# Shaping a minibinder against a thioredoxin family protein

A tyrosine sits on a strand of the target, a thioredoxin family protein from Actinomycetota, in a site that mixes hydrophobic side chains with arginines and lysines. We compare variants of a 65-residue minibinder against this surface. All structures are computed, and every outcome comes from comparing modelled interfaces rather than from measurement.

Target: MNAQASPEPAAPAPTGARPPRLAGLEQPGLVFFFDPASGRCRRVEGFLAQVLQRRRNHRTFKLYRVDRDARPELAQRFGIEAVPALAVLEGKQVRARLEEPRGCQDIERFLAPWLH

Starting binder: GNAAATAGLTPAERAGYRAYFLPLMQFRMEDLRRRYAASGSRRERRELMEMYRETRQEYLDVRAQ

Predicted structure:
């Protein structure tokens, strides 16, 4: 055991005079568009979960899971024509999107700019 | 996040996202409630509750606009 038993330092105060974090100011969003009746969508959701569990990325994104049939206007507004699909949000803006990933490698490459 | 962060998004895509951001937060709140109910860990439930409260506040702020 190499850890010292000091209390963990508190997060810096919000009013501290430290430099702002220019990139990653807020946790990015990740929207997964799916059809609940689709086995392919369930399989891709499993791939996404595996990718996010690797290297402790399970909190890297605010995850939003959108049932395409419940809110088809959201998929249309995000320019999503096929499900399963992923879209990354920085703030309230869509940064990137990927339709029909084939497996974990596709998802990892797409998410690479944000992953640990 | 803003457009200067290399988004490459059209103004229409930004406006459309803003108009529908409320339902995204509703989906997230529902998912967080479900995960809270399924969790057996006090620490995990505390984290999920904090995420839920943050999302709810953001939802109310956007709605009150």
């Amino acid at each position: 055991m190499n850890a010292q038993a000091s209390p963990e330092p508190a997060a810096p105060a919000p009013t501290g005079a430290r430099p702002p974090r220019l990139a990653g100011l807020e946790q990015p969003g990740l929207v997964f568009f799916f059809d609940p009746a689709s086995g392919r969508c369930r399989r891709v959701e499993g791939f996404l979960a595996q990718v996010l569990q690797r290297r402790r990325n399970h909190r890297t994104f605010k995850l939003y899971r959108v049932d395409r049939d419940a809110r088809p206007e959201l998929a249309q507004r995000f320019g999503i024509e096929a499900v399963p699909a992923l879209a990354v949000l920085e703030g309230k803006q869509v940064r990137a999107r990927l339709e029909e990933p084939r497996g974990c490698q596709d998802i990892e490459r797409f998410l690479a700019p944000w992953l640990h | 996040g803003n457009a200067a962060a290399t988004a490459g998004l059209t103004p229409a895509e930004r406006a459309g996202y803003r108009a529908y951001f409320l339902p995204l937060m509703q989906f997230r709140m529902e998912d967080l409630r479900r995960r809270y109910a399924a969790s057996g860990s006090r620490r995990e439930r505390r984290e999920l509750m904090e995420m839920y409260r943050e999302t709810r506040q953001e939802y109310l702020d956007v709605r009150a606009q």

The tyrosine is target Tyr64, and Leu24 and Arg28 of the binder's first helix rest against it. From the second helix, Glu47 and Glu58 form salt bridges with target Arg59 and Lys62, respectively. Each step mutates the current lead, the best design so far. Residues belong to the binder unless labelled as the target's.

## Step 1

Provided p.Gly1Ser and p.Phe21Met are present, the binder's hold is predicted to tighten greatly. Loop position 1 makes no lasting contact either way. On the first helix, Phe21 only grazes target Tyr64 and Lys92, whereas Met21 packs against target Leu89 in a shifted pose. Flexible methionine may fit better there, though neither mutation is tested alone. Both carry forward.

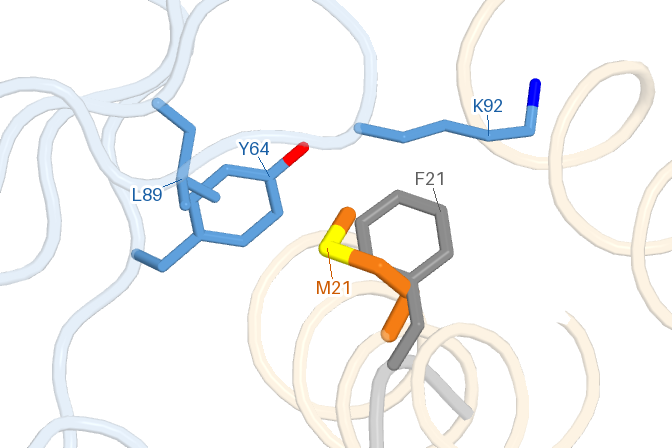
p.Phe21Met, with the old side chain gray, the new one orange, and target Tyr64, Leu89 and Lys92 blue. The close-ups each come from a single predicted structure, whose polar contacts are dashed; some don't hold up in repeat predictions, and the text doesn't count them.

## Step 2

The sequence containing p.Tyr20Thr is predicted to bind more tightly. Tyr20 lies against Arg77 and Phe78 on a target helix, and threonine keeps only the phenylalanine contact. The pose shifts, and Gly16 loses its backbone hydrogen bond to target Arg77. A smaller side chain may seat the helix better, but the contacts alone do not explain the gain. Thr20 joins the current lead.

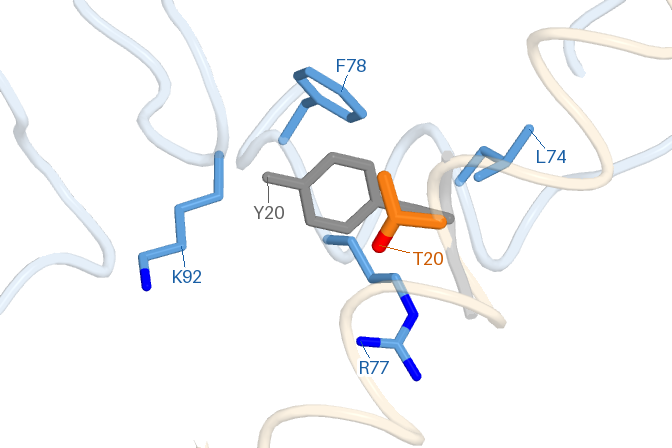
p.Tyr20Thr beside target Leu74, Arg77, Phe78 and Lys92.

## Step 3

The variant with p.Leu24Ala, p.Phe27Leu and p.Glu47Gln looks, in the model, like a far worse binder. No reliable pose emerges. In the current lead, Leu24 nestles among target Val31, Tyr64 and Phe78, Phe27 covers target Val66, Arg71 and Leu74, and Glu47 pairs with target Arg59. Lost hydrophobic bulk, lost charge or both could be responsible.

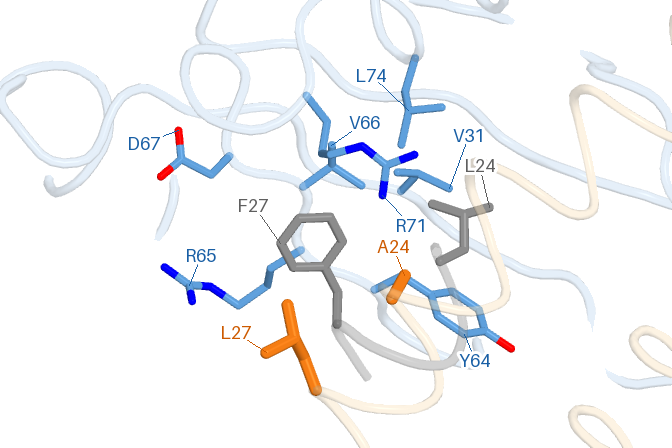
p.Leu24Ala and p.Phe27Leu near target Val31, Tyr64, Val66 and Arg71.

## Step 4

For predicted binding, combining p.Pro23Arg, p.Phe27Tyr and p.Asp31Pro is highly detrimental. The binder cannot be placed with confidence. Pro23 normally meets target Arg71 and Leu74, so arginine there may face charge repulsion. Asp31 only brushes target Arg65, but proline could disrupt the helix, while Tyr27 adds a hydroxyl to a partly hydrophobic contact.

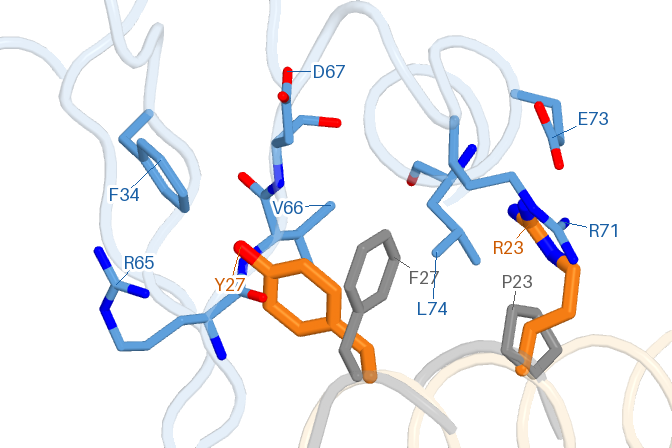
p.Phe27Tyr and p.Pro23Arg laid onto the earlier pose, near target Val66, Arg71 and Leu74.

## Step 5

Next come p.Met25Ala and p.Arg28Gln, and the prediction is sharply reduced binding. Ala25 loses a faint contact with target Tyr64. Arg28 lies along target Lys62 and Tyr64 and hydrogen-bonds to the backbone of target Leu63. Glutamine adds a bond to the backbone of target Arg65 but leaves target Lys62, which also loses its salt bridge with binder Glu58. The extra hydrogen bond apparently cannot compensate.

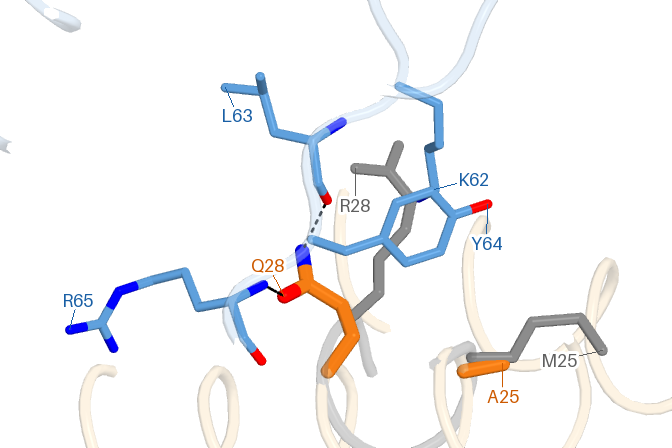
p.Arg28Gln and p.Met25Ala beside target Lys62 through Arg65.

## Step 6

For p.Phe27Asn, the computed call is weakened binding. Asparagine still touches target Val66 and hydrogen-bonds to the backbone of target Arg65, but gives up target Arg71 and Leu74. As the pose shifts, Met21 leaves target Leu89. Nonpolar packing seems worth more here than the new polar contacts, which include a salt bridge from Glu30 to target Arg71.

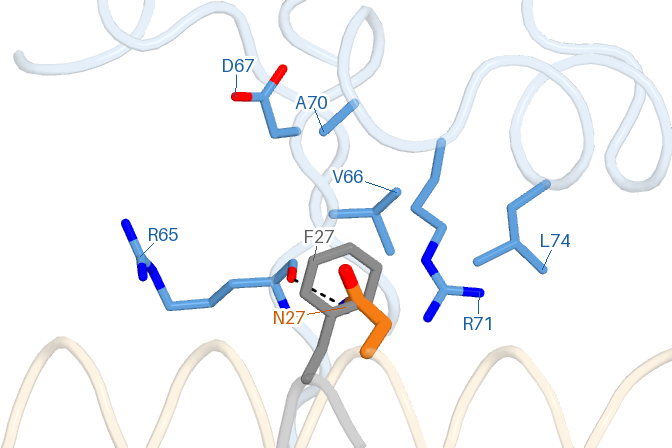
p.Phe27Asn among target Arg65, Val66, Arg71 and Leu74.

## Step 7

With p.Gly16Glu, p.Pro23Met and p.Arg28Gln present, the binder's hold is expected to loosen. Glu16 gains a salt bridge with target Arg77, and Met23 reaches target Glu73, Leu74 and Arg77. However, Gln28 again leaves target Lys62, Leu24 loses target Phe78, and Phe27 loses target Leu74. Gains at the edge may come at the expense of central packing.

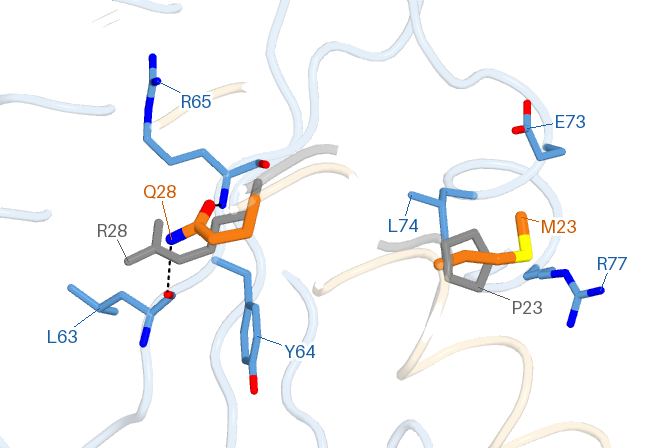
p.Arg28Gln and p.Pro23Met near target Tyr64, Leu74 and Arg77, with the old binder laid onto the new pose.

## Step 8

The sequence containing p.Arg28Pro and p.Asp31Ser is predicted to bind far more loosely. Its placement is uncertain, so we can only infer the cause. Proline cannot match arginine's reach along target Lys62, Leu63 and Tyr64, and it lacks the backbone hydrogen that helps hold a helix together.

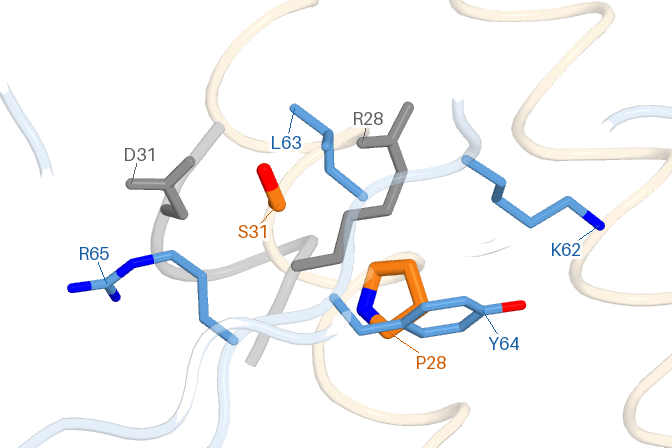
p.Arg28Pro and p.Asp31Ser beside target Lys62 through Arg65.

## Step 9

The variant with p.Ala5Pro, p.Leu24Arg and p.Glu54Trp is modelled as a much poorer binder. It has no trustworthy pose. Ala5 and Glu54 merely skim target Lys92 and Lys62, respectively, so suspicion falls mostly on Arg24, which would push a charge among target Val31, Tyr64 and Phe78.

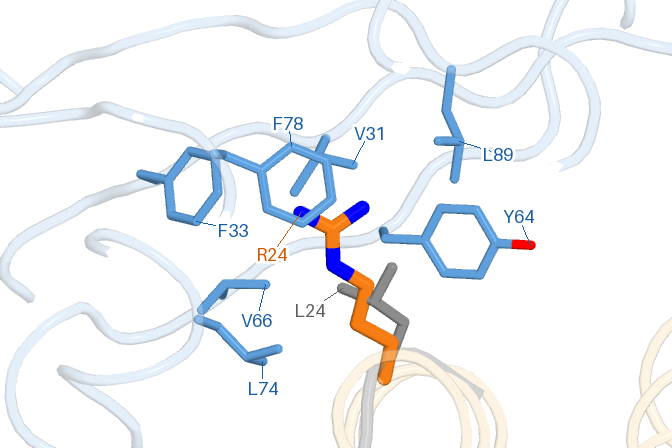
p.Leu24Arg laid onto the earlier pose, among target Val31, Tyr64 and Phe78.

## Step 10

For predicted binding, p.Glu58Leu is roughly neutral. The salt bridge to target Lys62 gives way to a glancing contact, while Leu24 picks up target Leu74. The bridge appears dispensable, or the new packing offsets its loss. The current lead, unchanged since step 2, keeps Glu58.

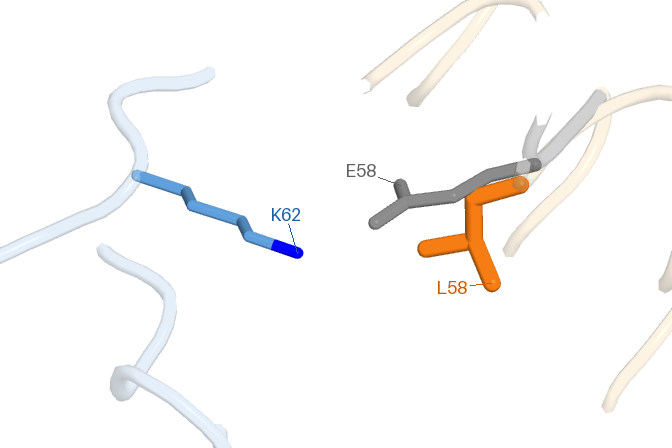
p.Glu58Leu opposite target Lys62.

## Step 11

We turn to p.Met21Asp and p.Glu47Asp, which are predicted to reduce binding greatly. Asp21 loses target Leu89 and finds no stable partner, as one might expect of a short, charged group facing a hydrophobic one. Asp47 keeps its charge but loses the salt bridge to target Arg59, perhaps for lack of reach.

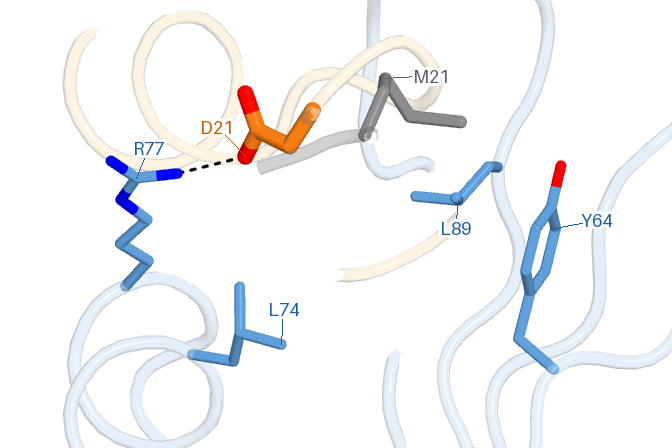
p.Met21Asp near target Tyr64, Leu74, Arg77 and Leu89.

## Step 12

For p.Met21Leu, p.Glu54Asp and p.Glu58Asp, the computed call is severely weakened binding. No dependable pose results. Branched leucine may fit target Leu89 less well than methionine, and both acids near target Lys62 become shorter. Step 10 suggests that losing the Glu58 bridge would not alone explain this.

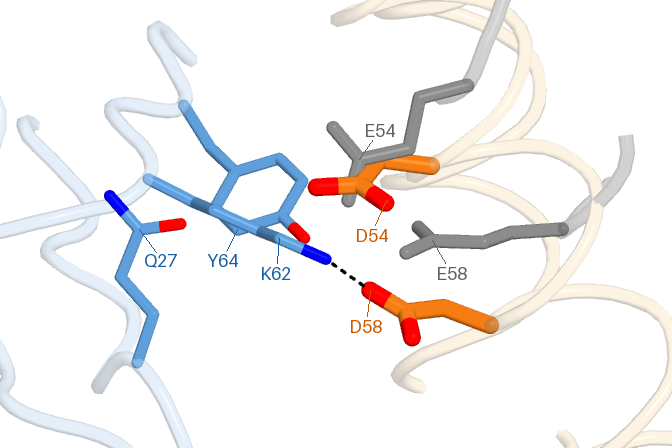
p.Glu54Asp and p.Glu58Asp near target Gln27, Lys62 and Tyr64.

## Step 13

Provided p.Gln26Tyr and p.Arg28Leu are present, the modelled hold loosens drastically. The binder adopts a different pose. Position 26 moves from the fringe of target Arg71 to target Pro19, Pro20 and Leu22, while Leu28 abandons the strand for target Leu74, Arg77 and Phe78. Arg28 may therefore help set the binder's orientation.

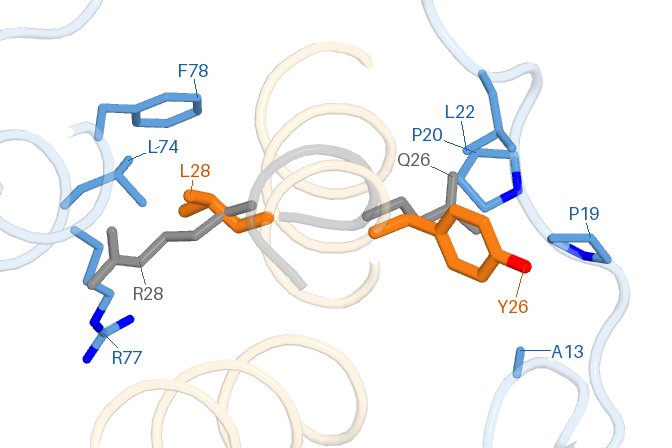
p.Arg28Leu and p.Gln26Tyr near target Pro19, Pro20, Leu74 and Phe78, with the old binder laid onto the new pose.

## Step 14

The sequence containing p.Leu9Glu, p.Leu24Val and p.Phe27Tyr is predicted to bind much more loosely. Loop residue Leu9 leans on target Lys92, which glutamate scarcely reaches. Val24 retains only target Tyr64, and Tyr27 only target Arg71. Thinner packing at all three positions plausibly explains the drop.

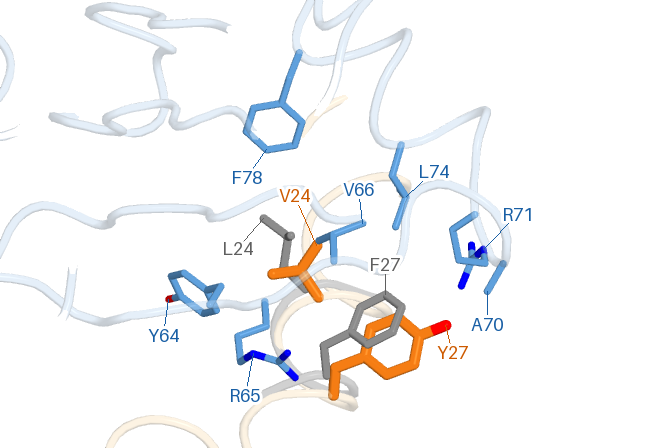
p.Phe27Tyr and p.Leu24Val near target Tyr64, Val66, Arg71 and Phe78.

## Step 15

The variant with p.Leu9Val, p.Phe27Ile and p.Glu30Arg looks, by prediction, like a better binder. The mutated residues offer little explanation: Val9 and Ile27 touch the target more lightly than their predecessors, and position 30 still has no steady partner. The shifted pose does, however, give target Arg59 a salt bridge with binder Glu50 and packing from binder Met51, which may supply the gain. All three mutations enter the current lead.

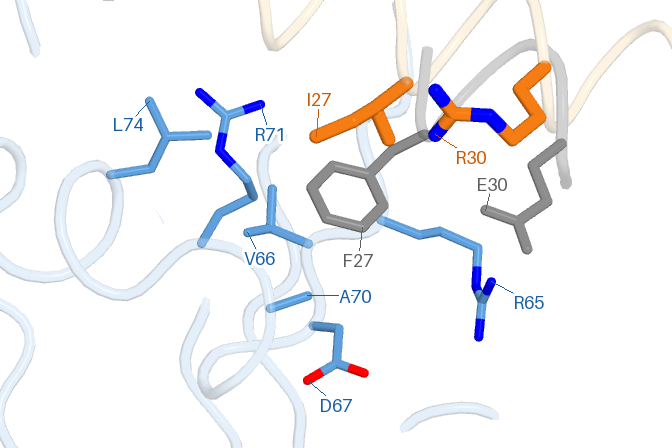
p.Phe27Ile and p.Glu30Arg near target Arg65, Val66, Arg71 and Leu74.

## Step 16

For predicted binding, combining p.Ala4Pro, p.Ala5Ser and p.Arg28Gln is strongly detrimental. Neither loop position engages the target before or after. Gln28 once more loses target Lys62, Pro23 leaves target Arg71, and Glu50 and Met51 leave target Arg59. Position 28 is the likeliest cause, though it is not isolated.

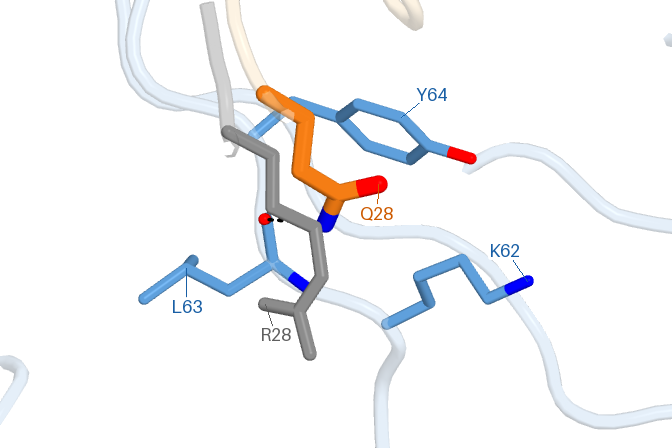
p.Arg28Gln beside target Lys62, Leu63 and Tyr64.

## Step 17

We look at p.Ala4Val and p.Thr20Glu, and the predicted call is reduced binding. Position 4 stays clear of the target. Glu20 trades threonine's contact with target Phe78 for one with target Arg77, without forming a salt bridge, so its charge may go uncompensated.

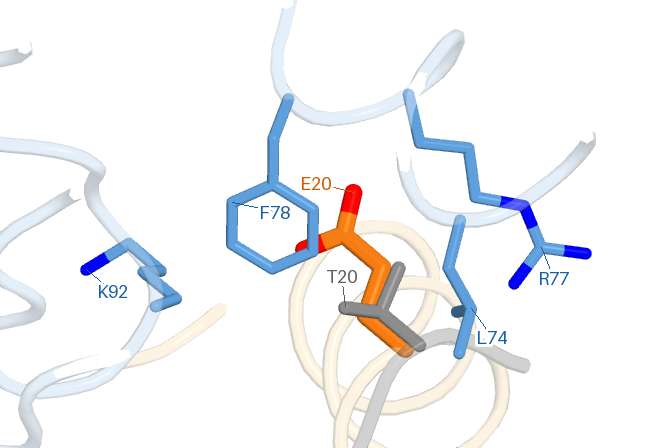
p.Thr20Glu near target Leu74, Arg77, Phe78 and Lys92.

## What this target wants

The best design is that of step 15, carrying p.Gly1Ser, p.Leu9Val, p.Tyr20Thr, p.Phe21Met, p.Phe27Ile and p.Glu30Arg. Its interface is confidently modelled, and it is predicted to bind far better than the start.

Final binder: SNAAATAGVTPAERAGYRATMLPLMQIRMRDLRRRYAASGSRRERRELMEMYRETRQEYLDVRAQ

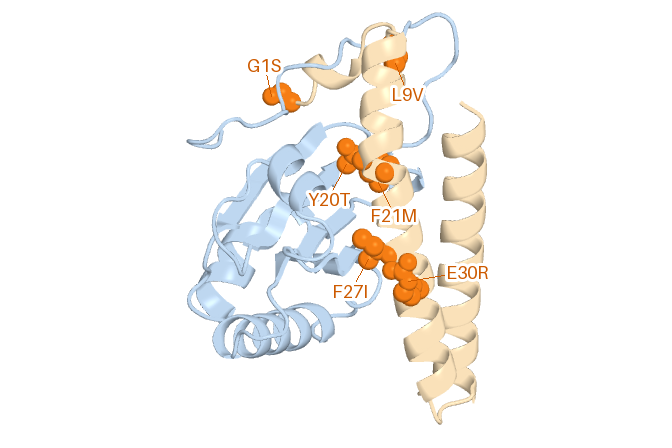
The final complex, with the target pale blue, the binder pale orange, and side chains that differ from the start as orange spheres.

The predictions favor a first helix with leucine at 24, against target Val31, Tyr64 and Phe78, and arginine at 28, along target Lys62 to Tyr64. Every variant replacing either fares worse, although always alongside other mutations. Around these, they favor compact threonine at 20 for target Phe78, flexible methionine at 21 for target Leu89, proline at 23 for target Arg71 and Leu74, and a nonpolar residue such as isoleucine or phenylalanine at 27. On the second helix, Glu50 and Met51 engage target Arg59, while the salt bridge from Glu58 seems optional.

The same predictions argue against shrinking or charging position 24, acids at 20 or 21, asparagine at 27, and new prolines at 28 or 31. Added hydrogen bonds and salt bridges appear to be poor payment for lost central packing.